User: The target is a DUF982 domain-containing protein from Alphaproteobacteria: MIEIYWGSPLTLVISEDGDTKKFTTIEQAYYWLNKKWPVTDKARDRAIELIDAAMNCLAPVSAARLAFVSAARTAGFIPDYDLVEVSPGV

The starting binder is an antibody Fv: VH: QVQLVQSGAEVKKPGASVKVSCKASGYDFEDFQLHWVRQAPGQGLEWMGYIFPLVGRAKYAQNFQDRVTMTRDTSISTAYMELSRLRSDDTAVYYCARRDFMKDTFAFDYWGQGTTVTVSS VL: DIVMSQSPSSLSASVGDRVTITCKSSQSLYNSNNEKNLLAWYQQKPGKSPKLLIYWASTRESGVPDRFSGSGSGTDFTLTISSLQPEDFATYYCQQGAGPITFGQGTKLEIK

Computed backbone of the complex, before any changes:
Amino acid sequence: MIEIYWGSPLTLVISEDGDTKKFTTIEQAYYWLNKKWPVTDKARDRAIELIDAAMNCLAPVSAARLAFVSAARTAGFIPDYDLVEVSPGV
Amino acid sequence: QVQLVQSGAEVKKPGASVKVSCKASGYDFEDFQLHWVRQAPGQGLEWMGYIFPLVGRAKYAQNFQDRVTMTRDTSISTAYMELSRLRSDDTAVYYCARRDFMKDTFAFDYWGQGTTVTVSS
Amino acid sequence: DIVMSQSPSSLSASVGDRVTITCKSSQSLYNSNNEKNLLAWYQQKPGKSPKLLIYWASTRESGVPDRFSGSGSGTDFTLTISSLQPEDFATYYCQQGAGPITFGQGTKLEIK
């Protein structure tokens, strides 16, 4: 692999309209944290730090994944463990 | 209108270094990886590594790890590949090639025109 | 590294012929994360850079004529040109993306 997979793909719900984004590698997540992230909070900075460390083999990929999920939640994204259909008016 | 324009041909002596440039246009330079691939005369294609311009991180093929450096200058949308301690079997055409890393294709959709590097005594 | 073996090494054919080129990998190219075979095909004419034809084994790149098709899975892959045109005489390469990038040795397609 020329990039680092972090286990099963991680899908985030990224908008109120239910748009999703699938992340299969830590490089994809790193790109989004740096270029597409809606906030600049401590969770974002921690995720960038741990993903950078994982790219250098200085931290476990599992720690980078957990930090990314935490950052996604503080940014208002919804991690998708199983797709849940969202009905209007629920 | 995506273009990758490479620097001109080089003639080098064994033991020297060469630095090839690849200027990108028609897309956001930080959104794609740039890979380097070479082709010796009459031979096939050999992958050398890539740079991720957003962060300047490079990864090298094992055979080149001790001799190659890949860098970029985002202000001018240009990537560089430097190969040191040249020997005659480094004579080849060197290509830069673009990869969309957000698509898991691992294929190269646009290529530079190639830079001929000749290493002779 | 994953070794890519192409067959044949060269091929002579006439305009209008149907041509097949095979590519075998030393390991499976199937990626369970995206459920695709990470195999691409390129065309290269003399003095020119390679041009992407096919990715994910069977998906045609935009702007590539529909006479080019790819098939196969796992370790065995085929590029087919259904009716050769004069501009199709070139060298063809397969490329894997499942590990550090490697290419097949090439297949030279010549006019008969």

Where do they meet?

Advisor: Structures and outcomes here are computed rather than measured, with each mutation's effect inferred from a predicted interface. Binder residues carry HC or LC for heavy or light chain, numbered sequentially along each; unlabelled residues are the target's.

Near the target's N-terminus, Ile2 lies against HC Trp47, HC Tyr50, HC Phe106 and LC Ile101, while Glu3 pairs with HC Arg99. The HC loops cover a helix running from Glu27 to Lys35 and reach Met55. The first LC loop meets Tyr5 and Lys22. This design is our template until a mutant outranks it.

User: Is glycine in place of HC Phe101 favourable for binding?

Advisor: No, it is predicted to be strongly unfavourable. In the template, this CDR-H3 ring rests on Gln28 and Tyr31. The mutant cannot be placed reliably, but glycine presumably sacrifices that packing and makes the loop floppier.

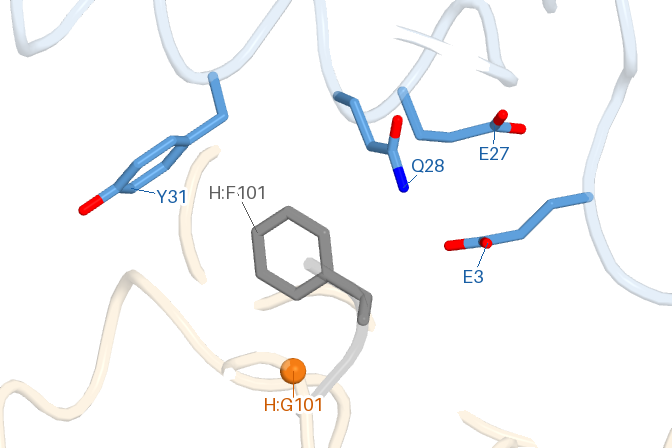
Glycine in place of HC Phe101, laid onto the template's pose, with the old side chain gray, the new residue orange and target Glu3, Glu27, Gln28 and Tyr31 blue. Only one of the repeated predictions is pictured each time, with dashes for its possible hydrogen bonds; the description keeps to bonds found in a majority of the models.

User: With serine in place of HC Val55 and tyrosine in place of HC Phe106, how well does it bind?

Advisor: Much better, by prediction, and this becomes the template. HC Ser55 touches Tyr30 as valine did. HC Tyr106 stays against Ile2 and adds hydrogen bonds to Glu3 and Tyr5, while HC Leu54 gains contact with Asn34. The tyrosine hydroxyl plausibly helps, though the two mutations are not separated.

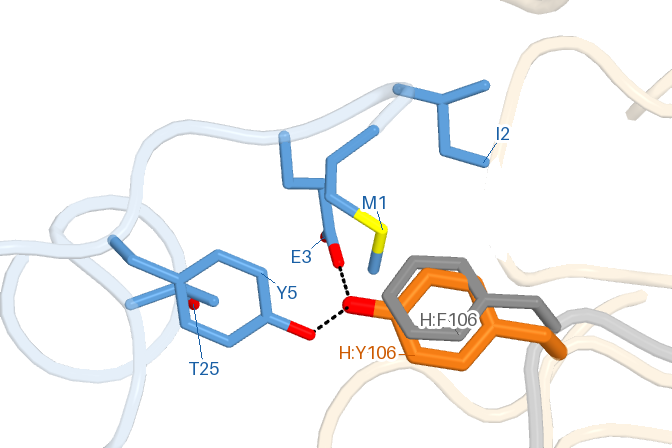
Tyrosine in place of HC Phe106, with target Ile2, Glu3 and Tyr5.

User: Should threonine in place of HC Arg57 and arginine in place of HC Asp104 go into affinity maturation?

Advisor: No, they seem to undermine predicted binding severely. HC Arg57 hydrogen-bonds to Asn56 and the Met55 backbone, and HC Asp104 to Thr24 and Gln28. The mutant has no dependable pose, so its contacts cannot say which mutation is responsible.

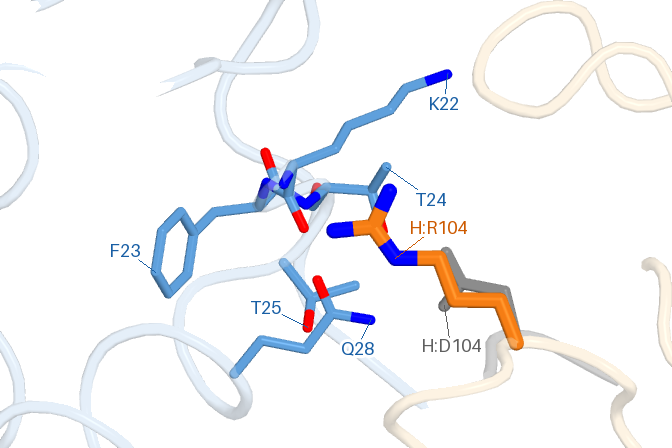
Arginine in place of HC Asp104, laid onto the template's pose, with target Thr24, Thr25 and Gln28.

User: Does the mutant with leucine in place of HC Phe29 and phenylalanine in place of HC Gln33 bind less well than the template?

Advisor: No, it is predicted to bind better, and both mutations are kept. HC position 29 has no lasting target contact either way. HC Phe33 trades a hydrogen bond to Glu3 for packing against Glu3 and Glu27, and HC Phe52 now meets Glu27, Tyr30 and Met55. This broader packing may explain the gain.

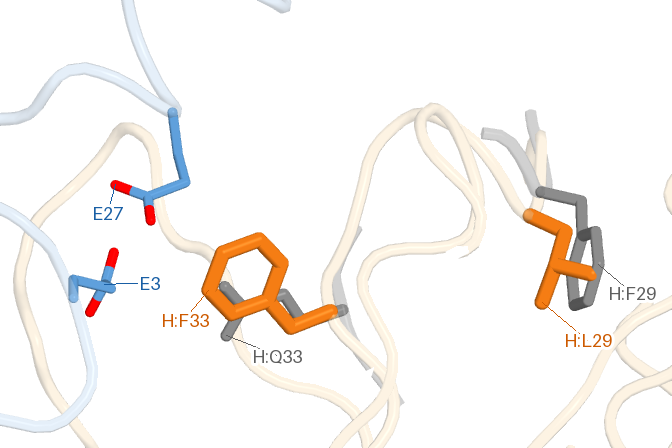
Leucine in place of HC Phe29 and phenylalanine in place of HC Gln33, with target Glu3 and Glu27.

User: Would glycine in place of HC Ser55 and lysine in place of HC Arg57 tighten or loosen the grip?

Advisor: Loosen it greatly, as modelled. Glycine only grazes Tyr30, where serine packed, and lysine bonds to Asn56 instead of lying against Met55. CDR-H2 may suffer from losing packing at both spots.

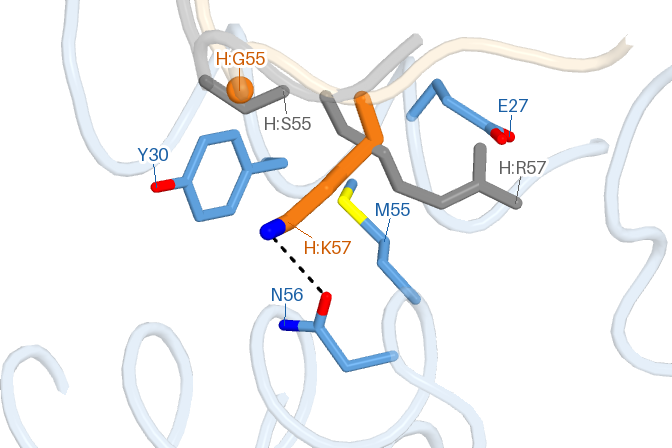
Glycine in place of HC Ser55 and lysine in place of HC Arg57, with target Tyr30, Met55 and Asn56.

User: Is it a worse binder with tyrosine in place of HC Phe101 and glycine in place of LC Ala98?

Advisor: Yes, predicted binding is worse. Tyrosine keeps the old contacts and adds Glu27, and LC position 98 merely brushes Met1 either way. HC Leu54 slips off Lys35, but the contacts offer no clear explanation.

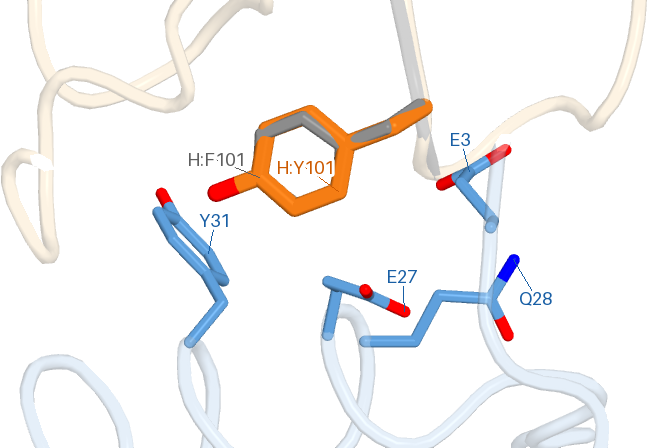
Tyrosine in place of HC Phe101, with target Glu27, Gln28 and Tyr31.

User: Are tyrosine in place of HC Phe33 and histidine in place of HC Tyr50 favourable?

Advisor: No, the prediction is unfavourable. HC Tyr33 keeps Glu3 but loses Glu27, and the shorter histidine touches Ile2 without bonding to its backbone. HC Trp47, HC Leu54 and HC Phe101 also lose some packing, suggesting a generally poorer fit.

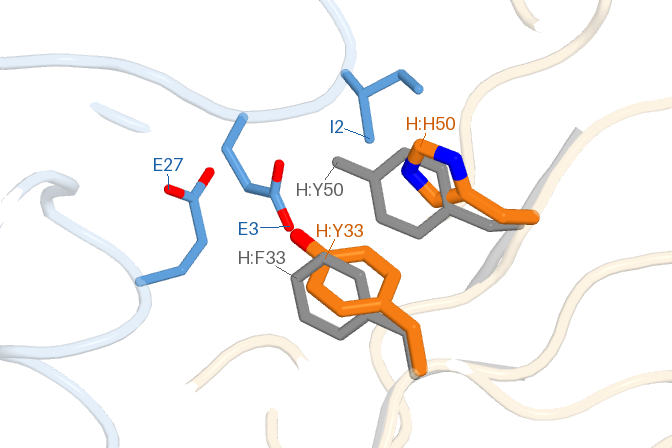
Tyrosine in place of HC Phe33 and histidine in place of HC Tyr50, with target Ile2, Glu3 and Glu27.

User: How well does it bind with leucine in place of HC Asp104 and valine in place of LC Asn34?

Advisor: Better, the prediction suggests, making this the template. Leucine packs against Thr24, giving up aspartate's hydrogen bonds to Thr24 and Gln28, while LC Val34 stays peripheral. HC Met102 gains a backbone bond to Gln28, though LC Asn33 loses its own to Lys22. Removing a negative charge near Glu3 may contribute.

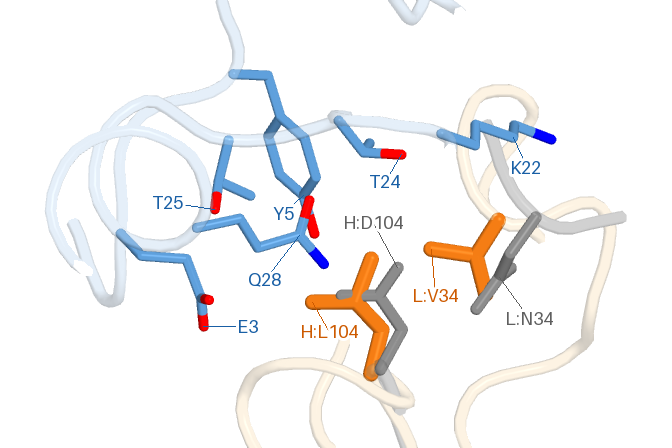
Leucine in place of HC Asp104 and valine in place of LC Asn34, with target Tyr5, Lys22, Thr24 and Gln28.

User: Should glutamine in place of LC Asn31 go into affinity maturation?

Advisor: It is optional: predicted binding seems unaffected, and the template keeps asparagine. A hydrogen bond to Tyr5 gives way to packing on the same residue, apparently an even trade.

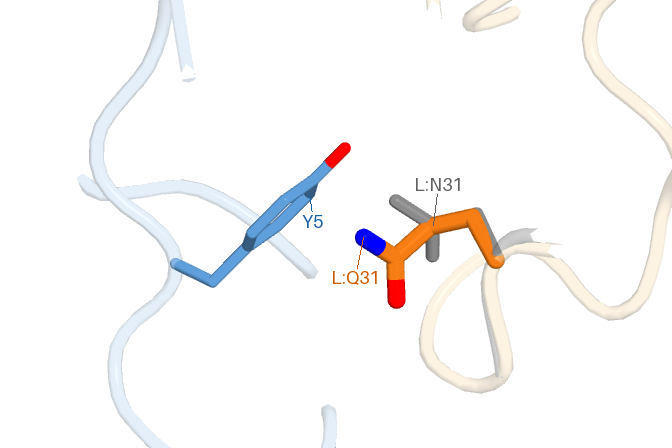
Glutamine in place of LC Asn31, with target Tyr5.

User: Does the mutant with tyrosine in place of HC Phe101 and valine in place of LC Asn33 bind less well?

Advisor: Yes, far less well in the prediction. Tyrosine again adds Glu27, while valine keeps Tyr5 and exchanges Thr24 for Pro9. LC Asn31 loses its bond to Tyr5 and HC Trp47 leaves Ile2, so the hold on the target's N-terminal loop may be what suffers.

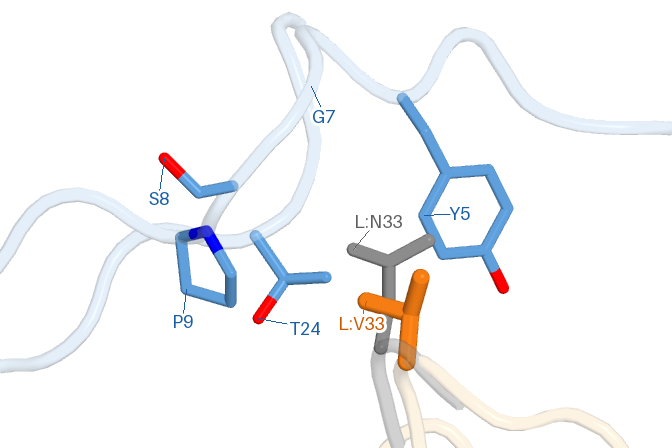
Valine in place of LC Asn33, with target Tyr5, Pro9 and Thr24.

User: Would isoleucine in place of HC Phe101 tighten or loosen the grip?

Advisor: Tighten it, as computed, and it joins the template. Isoleucine keeps the Tyr31 packing but drops the backbone bond to Gln28. HC Met102 now reaches Lys21 and Phe23, and LC Asn33 regains its bond to Lys22. A smaller hydrophobic side chain may let its neighbour settle while preserving packing that glycine cannot supply.

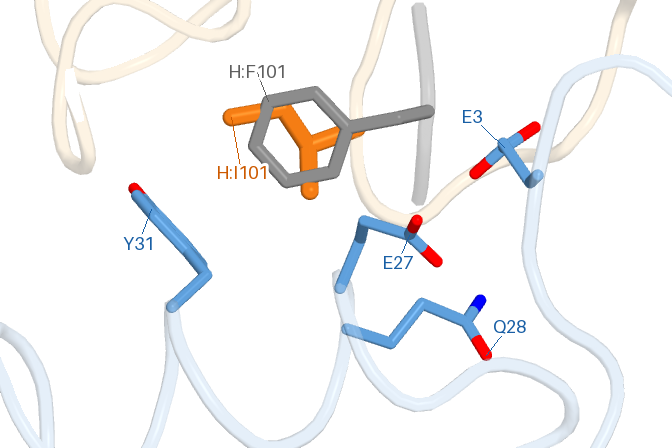
Isoleucine in place of HC Phe101, with target Glu27, Gln28 and Tyr31.

User: Is it a worse binder with leucine in place of HC Tyr50 and arginine in place of LC Gly99?

Advisor: Yes, it is expected to bind worse. Leucine touches Ile2 but has no hydroxyl for its backbone, and arginine, like glycine, only skims Met1 and Ile2. LC Asn33 also loses Pro9 and its Lys22 bond. Either the missing hydroxyl or the added bulk could be responsible.

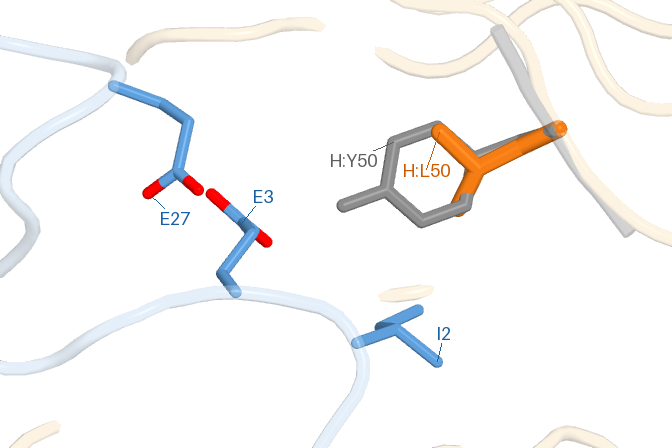
Leucine in place of HC Tyr50, with target Ile2, Glu3 and Glu27.

User: Are phenylalanine in place of HC Leu54 and lysine in place of HC Arg57 favourable?

Advisor: No, they are modelled as highly unfavourable. Phenylalanine keeps Tyr30, Asn34 and Lys35 but loses Tyr31. Lysine gives up the bond to the Met55 backbone for a salt bridge with Asp52 and a bond to Asn56. These new polar contacts apparently do not compensate.

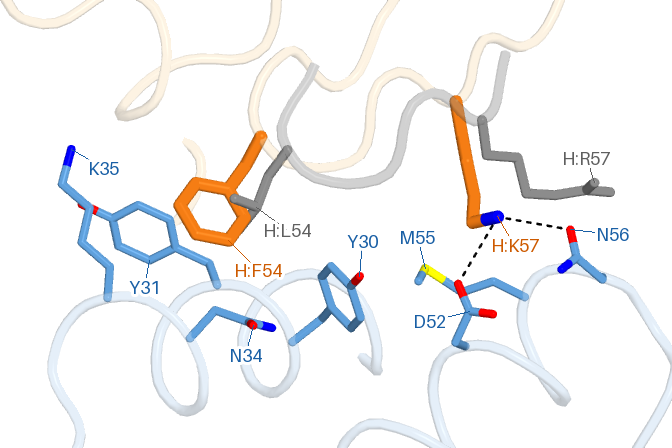
Phenylalanine in place of HC Leu54 and lysine in place of HC Arg57, with target Tyr30, Tyr31, Asp52, Met55 and Asn56.

User: With tyrosine in place of HC Arg99 and valine in place of HC Met102, how well does it bind?

Advisor: Much less well, by prediction. Tyrosine touches Ile2 and hydrogen-bonds to Glu3, but the salt bridge is gone, as is HC Tyr106's bond to Glu3. The short valine keeps Tyr31 yet misses Lys21, Phe23 and Trp32. Both the lost charge and the lost reach plausibly matter.

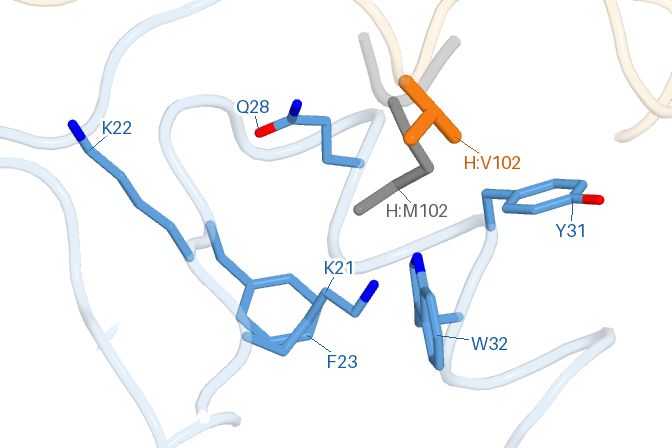
Valine in place of HC Met102, with target Lys21, Phe23, Tyr31 and Trp32.

User: Should arginine in place of HC Tyr50 and glutamine in place of HC Leu104 go into affinity maturation?

Advisor: They are optional: computed binding is about the same, so the template stands. Arginine loses the Ile2 backbone bond but forms salt bridges with Glu3 and Glu27. Glutamine swaps packing on Thr24 for hydrogen bonds to Tyr5, Thr24 and Gln28. HC Tyr106 loses packing, and gains and losses may cancel.

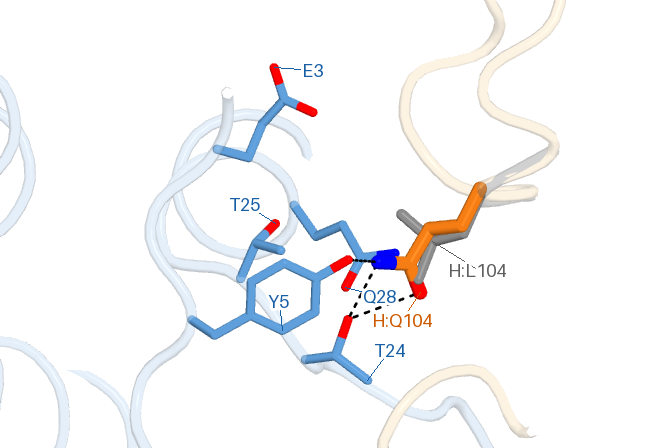
Glutamine in place of HC Leu104, with target Tyr5, Thr24 and Gln28.

User: Does the mutant with tyrosine in place of HC Glu30 and phenylalanine in place of HC Asp31 bind less well?

Advisor: Yes, predicted binding falls sharply. Both rings lie against target Tyr31, but the two salt bridges to Lys35 vanish, along with that from HC Asp28. HC Ile101 also leaves Tyr31. Aromatic packing seems a poor substitute for CDR-H1's acidic cluster.

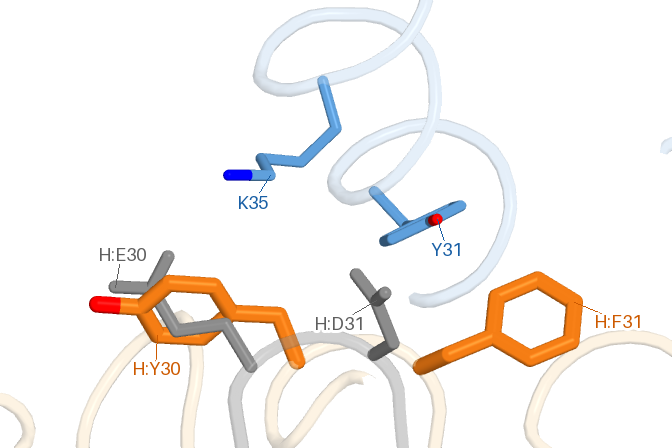
Tyrosine in place of HC Glu30 and phenylalanine in place of HC Asp31, with target Tyr31 and Lys35.

User: Would aspartate in place of HC Met102 and phenylalanine in place of HC Tyr106 tighten or loosen the grip?

Advisor: Loosen it, according to the prediction. Aspartate pairs with Lys21 and bonds to Gln28 and Trp32, but retains only Tyr31 of methionine's broad packing. Phenylalanine loses the bonds to Glu3 and Tyr5. Stripping water from a carboxylate is costly, which may add to these losses.

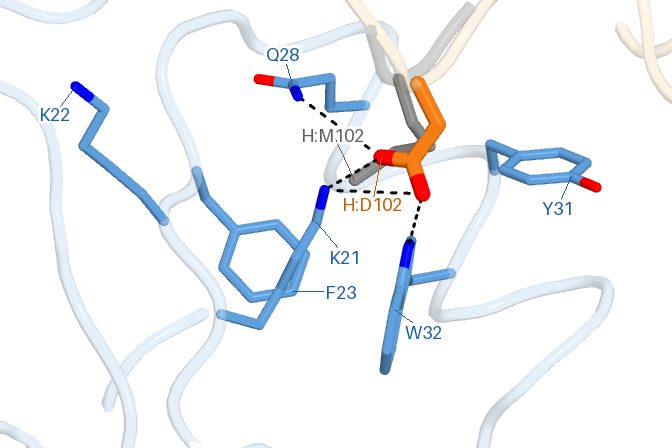
Aspartate in place of HC Met102, with target Lys21, Gln28, Tyr31 and Trp32.

User: Which design ranks best overall?

Advisor: The current template, predicted to bind far better than the start. It carries HC Leu29, HC Phe33, HC Ser55, HC Ile101, HC Leu104, HC Tyr106 and LC Val34: VH: QVQLVQSGAEVKKPGASVKVSCKASGYDLEDFFLHWVRQAPGQGLEWMGYIFPLSGRAKYAQNFQDRVTMTRDTSISTAYMELSRLRSDDTAVYYCARRDIMKLTYAFDYWGQGTTVTVSS VL: DIVMSQSPSSLSASVGDRVTITCKSSQSLYNSNVEKNLLAWYQQKPGKSPKLLIYWASTRESGVPDRFSGSGSGTDFTLTISSLQPEDFATYYCQQGAGPITFGQGTKLEIK

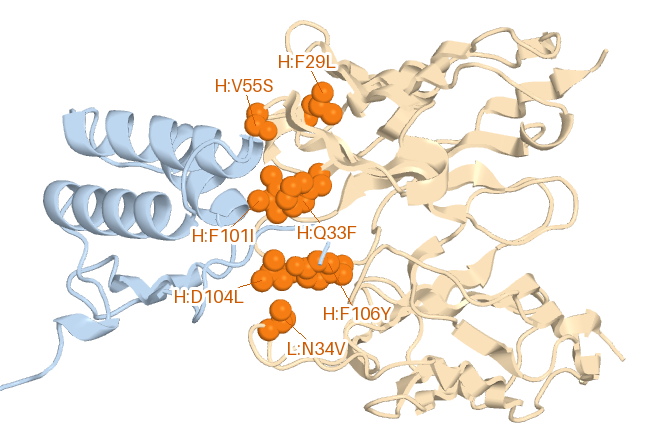
The whole final complex, with the target pale blue, the binder pale orange and side chains that differ from the start as orange spheres.

User: What does this target want from a binder?

Advisor: The predictions favour hydrophobic packing supported by well-placed polar groups, though most mutations come in pairs, leaving individual roles inferred. Around Ile2 and Glu3, they favour aromatic HC Phe33, HC Trp47, HC Tyr50 and HC Tyr106, with both tyrosines hydrogen-bonding, plus the positive charge of HC Arg99. Along the helix and beside it, they favour aliphatic HC Leu54, HC Ile101 and HC Leu104, and the long, flexible HC Met102. Acidic HC Asp28, HC Glu30 and HC Asp31 suit Lys35, and HC Arg57 suits Met55.

They tolerate LC Gln31, and HC Arg50 together with HC Gln104. They disfavour glycine at HC position 101, and mutants that put tyrosine there, shorten HC Tyr50 or HC Met102, replace HC Arg57 or HC Arg99, or turn the acidic cluster aromatic. An added salt bridge does not by itself signal better predicted binding.